# Fitting a nanobody to a DUF6881 domain

How can a binder cover an oily patch while satisfying the charges around it? This site on a DUF6881 domain-containing protein from Actinomycetes mixes aromatic and aliphatic side chains with glutamates. The former favor burial, while the latter are costly to remove from water without a polar partner. All structures and binding outcomes here are computed rather than measured.

Target sequence: MRYLRVEWHHDFPEEPVKLYSEIDDEGYELRKVQVFRDERLERADAETETAATGLSEVPIGPVEEIDAQEEFSASTITRAEFEHIWSRAAGPGDEPGPVTR

Starting nanobody: EVQLVESGGGLVQPGGSLRLSCAASGFTFSDYSMSWVRQAPGKGLEWIGRIRISGLTVYNPSLESLVTISRDNSKNTLYLQMNSLRAEDTATYYCARYVMTFLFPSNLWGIDVWGQGTTVTVSS

Modelled complex:
Amino acid sequence: MRYLRVEWHHDFPEEPVKLYSEIDDEGYELRKVQVFRDERLERADAETETAATGLSEVPIGPVEEIDAQEEFSASTITRAEFEHIWSRAAGPGDEPGPVTR
Amino acid sequence: EVQLVESGGGLVQPGGSLRLSCAASGFTFSDYSMSWVRQAPGKGLEWIGRIRISGLTVYNPSLESLVTISRDNSKNTLYLQMNSLRAEDTATYYCARYVMTFLFPSNLWGIDVWGQGTTVTVSS
């Protein structure tokens, strides 16, 4: 089991800028969190996805190969770091009521 | 060898509907996410939407109420249904294939194969 953080460097207004992945020993993603430019979080697992956030359809390769691509910065993170961002991406049921705008 | 061939374009009156088709060949169609993209005369490319290998769709928010993307993997065909067409929908419409990746962009990033396009003209 390994955990990655990938920063995606781009100027698209509606695409994620950070991706957090839980990856099994065969390279398949089990859980994902995406952070968007406006800091909104979305998450996915085998049971749940959104229009913009879903599990990788391909095995995820070595972090070094992702980090070598100009548009990405990638690093290994701890399980604790992943569980933290995973919990932050939980739906409204785990959050206080609406905040003032 | 890898080809995407659009069809179904033509002249349509404002308020009309049109269904475009995209025939895919030279690759395993069911393994790829696909997109529709359009280019109005004198303008840049505008992403319409994506359909995943699962069949889940995501649309450009400005077009979401006007378009429906679908696929038939048994026929290697991608479809775009357009309704309530307006003069501003006049464009060349392209079928596009995404590279296999861990991302699901709502844009043009990762498109590696483009069709020739089919032209839709909405006459006022």

Residues are numbered sequentially along each chain, not by an antibody scheme. Each round edits the baseline, the best nanobody so far, and is compared with it.

## Round 1

Problem: Does S106→N in the CDR3 loop raise, lower or preserve predicted binding?

Solution: It lowers it. The backbone of binder S106 hydrogen-bonds to target E15, whereas the variant cannot be placed reliably. Asparagine may disturb the loop shape behind that bond. Serine stays.

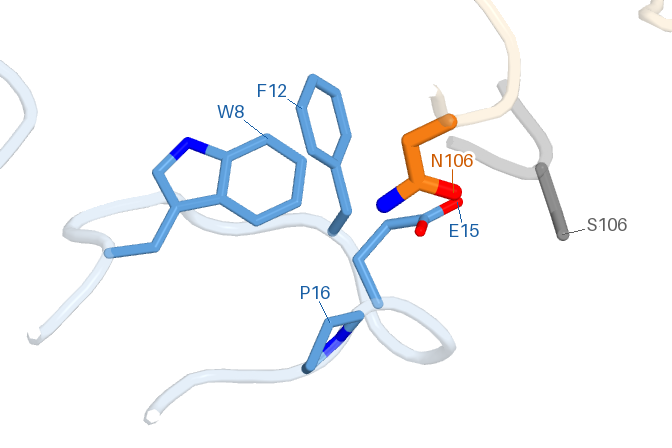
S106→N overlaid on the baseline pose near target W8, F12, E15 and P16, with the old side chain gray, the new one orange and target residues blue. Here and below, any dashes link polar atoms that lie close in one sampled model; the text follows the consensus of the predictions, so the two can differ.

## Round 2

Problem: If the baseline acquires T101→R and P105→R in CDR3, which way would binding move?

Solution: Downward, by prediction. Binder T101 grazes target S56, E57 and V58, and binder P105 grazes target W8 and E15. The variant has no dependable pose, and such light contacts do not explain the loss. Neither edit is kept.

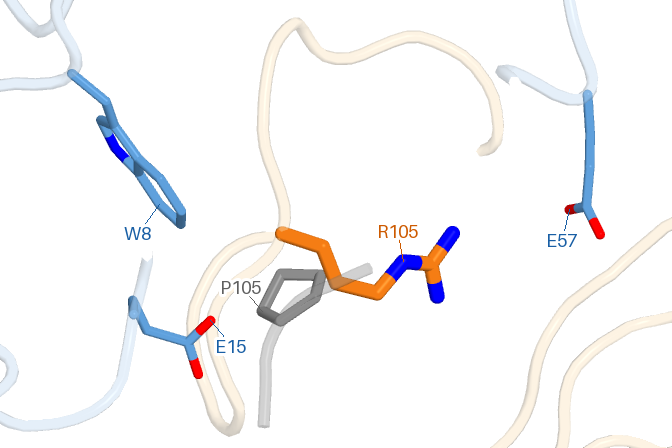
P105→R overlaid on the baseline pose near target W8, E15 and E57.

## Round 3

Problem: Is S54→E in CDR2, together with T101→A, deleterious to binding?

Solution: Yes, severely so in the prediction. Both original residues only brush target E57, and the variant's placement is uncertain. A new glutamate might repel E57, but its effect cannot be separated from alanine's. Both edits are dropped.

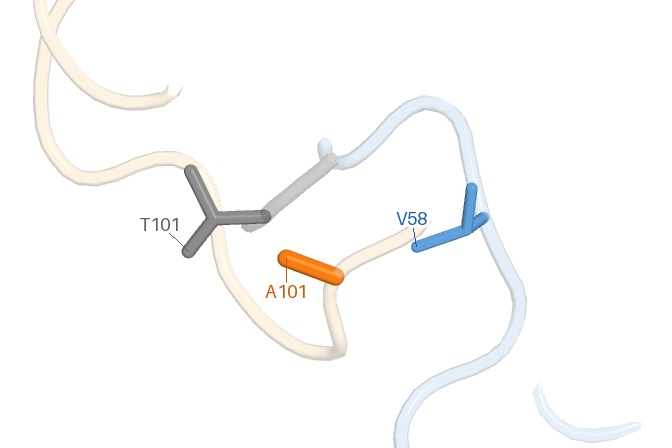
T101→A beside target V58.

## Round 4

Problem: Does N107→H in CDR3 raise, lower or preserve predicted binding?

Solution: It roughly preserves it. Binder N107 rests against target F12 and E15 and hydrogen-bonds to the latter. In a shifted pose, histidine merely skims target E14 and A51. Binder F104 gains contact with target A52 and T53, which may compensate. The baseline retains asparagine.

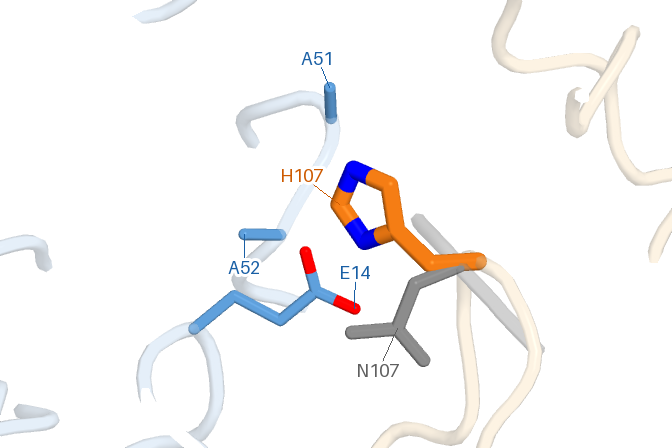
N107→H near target E14, A51 and A52, with the old binder overlaid on the new pose.

## Round 5

Problem: Suppose the baseline acquires F104→R in CDR3. Where would binding go?

Solution: Sharply upward, by prediction. Phenylalanine lies against target G54, L55 and E57. The pose shifts, and arginine instead meets target W8 and F72 and forms a salt bridge with E71. Arginine plausibly suits this spot because it can lie along aromatic rings while pairing with an acid.

Elsewhere, binder R50 and V58 gain contacts with target T50, and binder M100 with target G54, while binder I53 leaves target E57. The benefit may therefore be spread across the interface. This variant becomes the baseline.

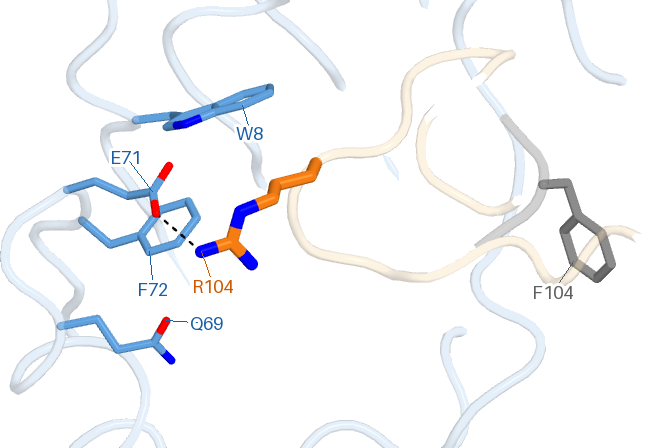
F104→R near target W8, Q69, E71 and F72, with the old binder overlaid on the new pose.

## Round 6

Problem: Are T101→R and P105→R deleterious on this baseline?

Solution: Yes, predicted binding falls steeply. Binder T101 still makes only glancing contacts, but P105 now nestles against target W8, P16 and L19. No reliable pose emerges for the variant, perhaps because a long, charged side chain fits that nonpolar spot poorly. The pair is discarded.

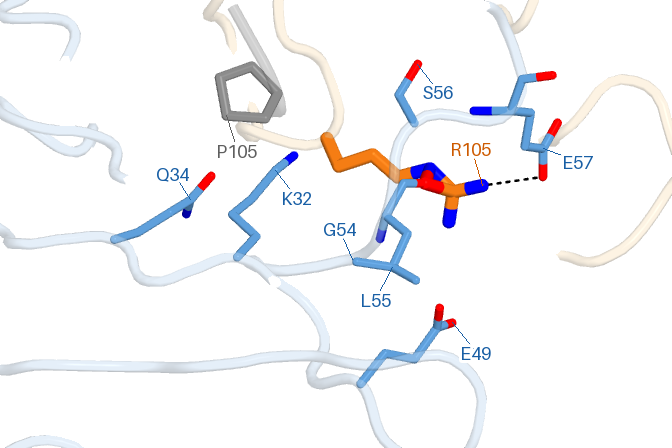
P105→R with target K32, Q34, E49 and G54 through E57.

## Round 7

Problem: Does P105→R alone raise, lower or preserve predicted binding?

Solution: It lowers it greatly. Proline's fit against target W8, P16 and L19 gives way to an uncertain placement. On this baseline, the edit is thus harmful even without T101→R. Proline stays.

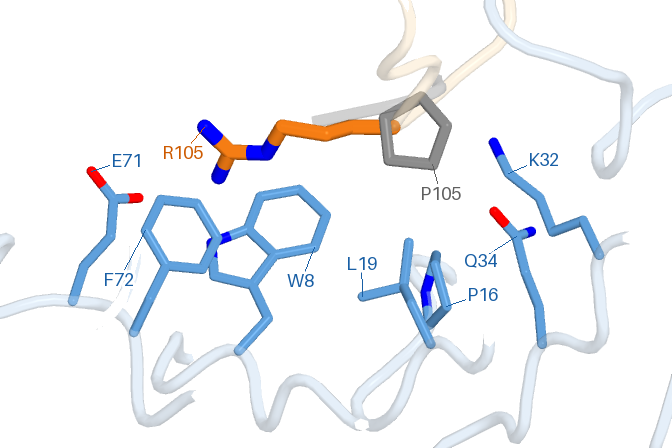
P105→R overlaid on the baseline pose near target W8, P16, L19 and E71.

## Round 8

Problem: With L56→Y in CDR2 and R104→N in CDR3, which way would binding move?

Solution: Far downward, by prediction. Binder L56 leans on target E49, while binder R104 engages target W8, F72 and E71. The variant lacks a convincing pose. Asparagine has neither arginine's reach nor its charge, though the bulkier tyrosine may share the blame. Neither is kept.

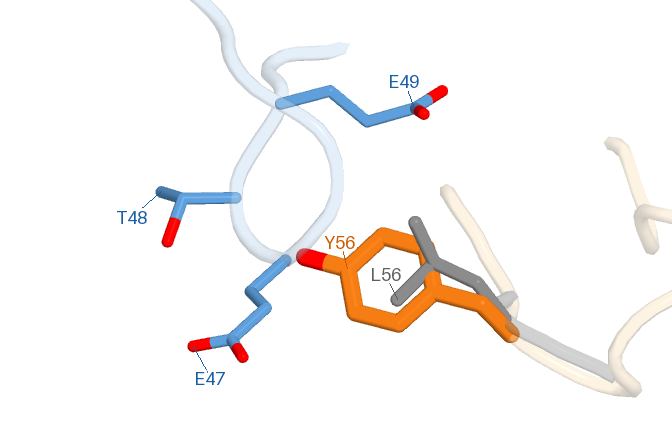
L56→Y overlaid on the baseline pose near target E47, T48 and E49.

## Round 9

Problem: Is the CDR3 pair L103→I and P105→R deleterious?

Solution: Yes, the predicted loss is large. Binder position 103 moves from target I66 and F72 to W8, L19 and F72. Binder R105 keeps only target W8 of proline's partners.

As the pose shifts, binder R50 loses its hydrogen bonds to the target backbone at T50 and A51, and binder L56 leaves target E49. New contacts from binder I53 to target E57 and binder W109 to target E15 apparently cannot compensate. The baseline stands.

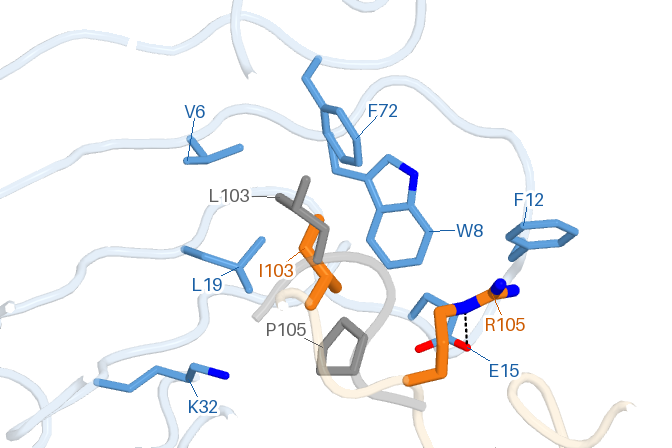
L103→I and P105→R among target W8, F12, L19 and F72.

## Round 10

Problem: Do R52→G in CDR2 and Y98→R in CDR3 raise, lower or preserve predicted binding?

Solution: They lower it greatly. Binder R52 forms salt bridges with target E49 and E57 and hydrogen-bonds to the L55 backbone, while binder Y98 only skims target E57. The variant cannot be positioned with confidence. Glycine can replace none of those side-chain bonds, a likely cause, although neither edit is tested alone. Both are dropped.

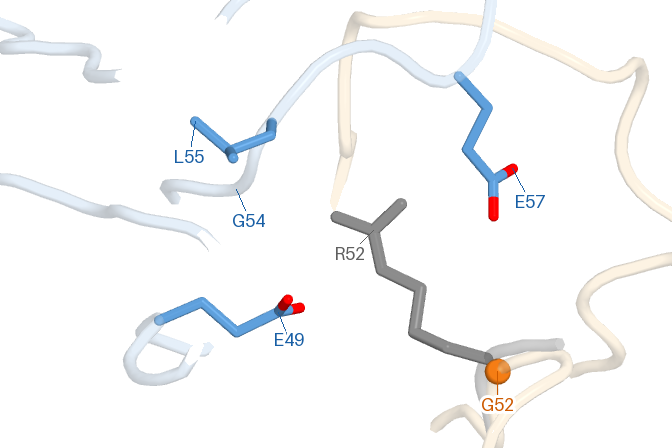
R52→G overlaid on the baseline pose near target E49, G54, L55 and E57.

## Round 11

Problem: If the baseline acquires L103→I and W109→D in CDR3, where would binding go?

Solution: Upward, by prediction. Binder position 103 trades target I66 for W8 and L19 while keeping F72. Binder W109 rests on target F12, but aspartate finds no lasting partner. Binder F102 leaves target L19, gaining contact with target E29 and a backbone hydrogen bond to K32. Binder R104 loses target W8 and its E71 salt bridge.

Isoleucine's branching may fit the nonpolar patch better, or removing tryptophan may let the loop settle. Neither edit can claim the gain alone, and both enter the baseline.

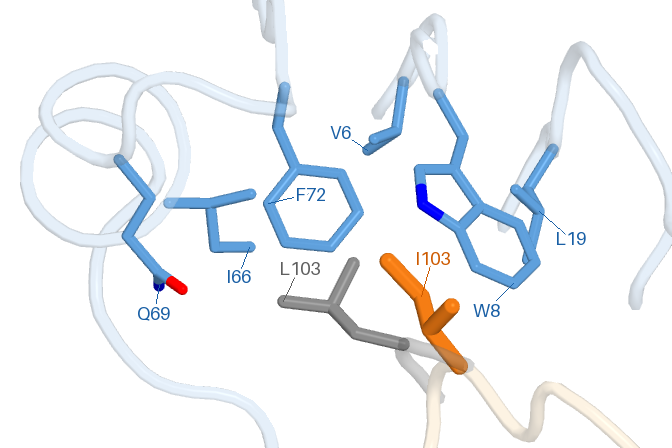
L103→I among target W8, L19, I66 and F72.

## Round 12

Problem: Are L56→Y and Y98→R deleterious together?

Solution: Yes, strongly so in the prediction. Binder L56 lies against target E47 and E49, and binder Y98 grazes target E57. The variant has no trustworthy pose, so contacts offer little explanation. Each edit has now appeared in two losing pairs, but never alone. The baseline is unchanged.

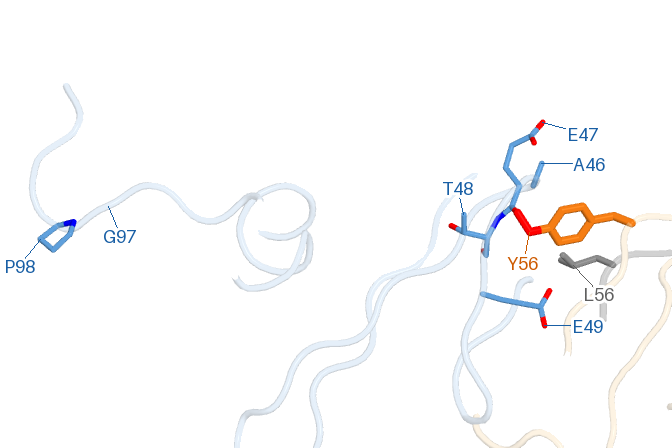
L56→Y near target A46, E47, T48 and E49.

## Round 13

Problem: Do M100→N and P105→M in CDR3 raise, lower or preserve predicted binding?

Solution: They lower it greatly. Binder N100 keeps methionine's backbone hydrogen bonds to target E57 and replaces packing against target G54 with hydrogen bonds to the G54 and L55 backbone. Binder M105 keeps target W8 and adds F12.

These contacts do not explain the loss. Burying a polar amide or giving up proline's rigidity might carry a cost. Neither edit is kept.

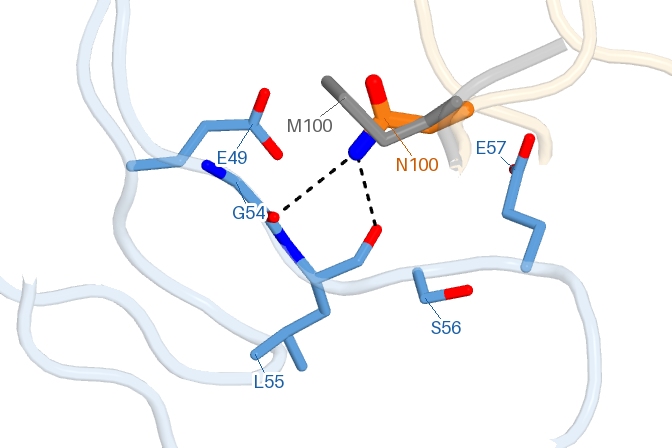
M100→N beside target G54, L55, S56 and E57.

## Round 14

Problem: If the present baseline acquires T101→R and P105→R, which way would binding move?

Solution: Upward, by prediction. Binder P105 now rests only against target W8. Arginine keeps that contact, adds target F12 and forms a salt bridge with target E71. Binder R101, much like threonine, just brushes target K32 and S56.

The contacts point to R105, although the edits are not separated. This same pair loses in rounds 2 and 6, so context matters: I103 and D109 together may make room for it and free target E71 from binder R104. Round 9 suggests that I103 alone is not enough. Both arginines join the baseline.

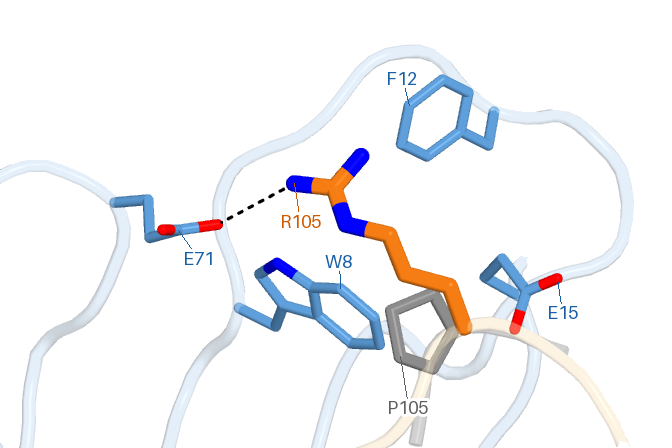
P105→R among target W8, F12, E15 and E71.

## Round 15

Problem: Is the CDR3 pair R101→G and F102→L deleterious?

Solution: Yes, predicted binding drops sharply. Binder F102 presses against target V6, E29, K32, I60 and I66. Leucine retains only the I60 contact and the backbone hydrogen bond to K32, and binder R105 loses target F12. The smaller side chain probably underfills the pocket. Glycine keeps the same faint contacts as arginine but may loosen the loop. Both edits are dropped.

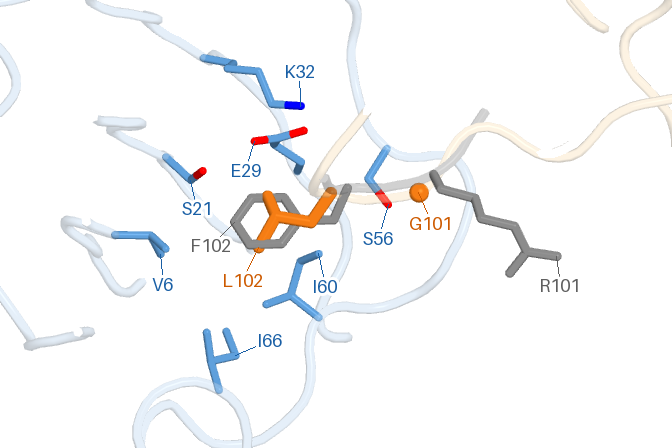
R101→G and F102→L with target V6, E29, K32, S56, I60 and I66.

## Round 16

Problem: Do Y98→R and R105→Y raise, lower or preserve predicted binding?

Solution: They lower it greatly. Binder Y98 hardly reaches target E57, whereas binder R105 engages target W8, F12 and E71. The variant's pose is unresolved. Tyrosine could meet the rings but cannot supply the salt bridge, and Y98→R may also contribute. The baseline stands.

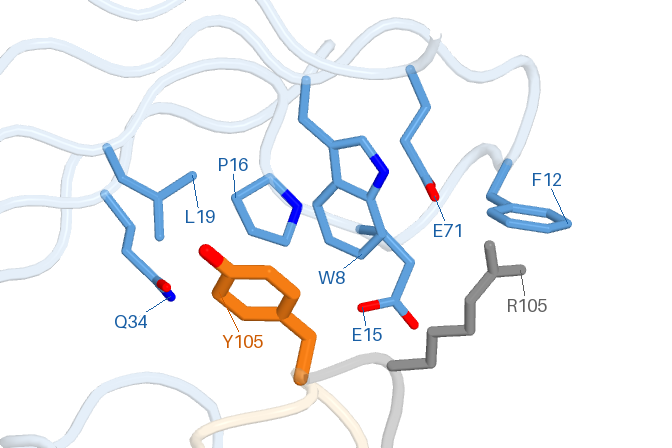
R105→Y overlaid on the baseline pose near target W8, F12, E15 and E71.

## What does this target want from a binder?

The best design comes from round 14. It carries T101→R, L103→I, F104→R, P105→R and W109→D, and is predicted to bind far better than the start, with a confidently modelled interface.

Final nanobody: EVQLVESGGGLVQPGGSLRLSCAASGFTFSDYSMSWVRQAPGKGLEWIGRIRISGLTVYNPSLESLVTISRDNSKNTLYLQMNSLRAEDTATYYCARYVMRFIRRSNLDGIDVWGQGTTVTVSS

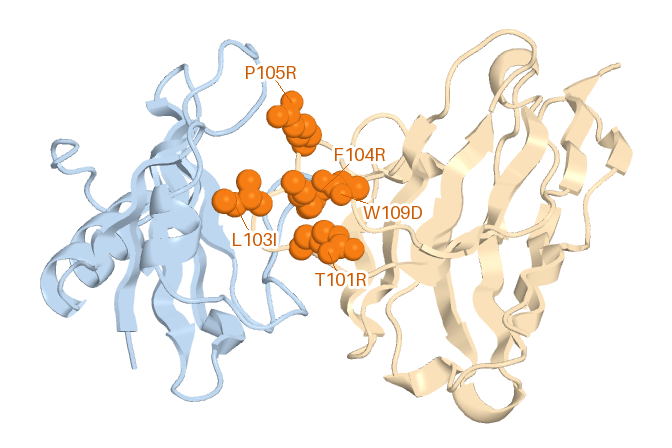
The final complex, with the target pale blue, the binder pale orange and side chains that differ from the start as orange spheres.

The predictions favor a nonpolar core in CDR3: an aromatic ring at binder 102 against target V6, I60 and I66, a branched aliphatic residue at 103 against target W8 and F72, and methionine at 100 along target G54 and E57.

Around that core, they favor arginines that reach acids or backbone oxygens. Binder R50 and R52 pair with target E49, and R52 also with target E57. Binder R105 joins target E71 while lying against W8 and F12, and binder R104 ends up hydrogen-bonded to the target's A51 backbone. Binder W47, L56 and V58 cover the target loop from E47 to A51, and binder S33 hydrogen-bonds to target E57.

The predictions disfavor S106→N on the starting design, along with variants that shrink binder F102, remove R52 or R104, make M100 polar, or carry S54→E, L56→Y or Y98→R, though these all come from paired edits. Positive charge alone is not enough: arginine at binder 105 is favored only after the surrounding loop has changed, so each edit needs judging alongside its neighbors.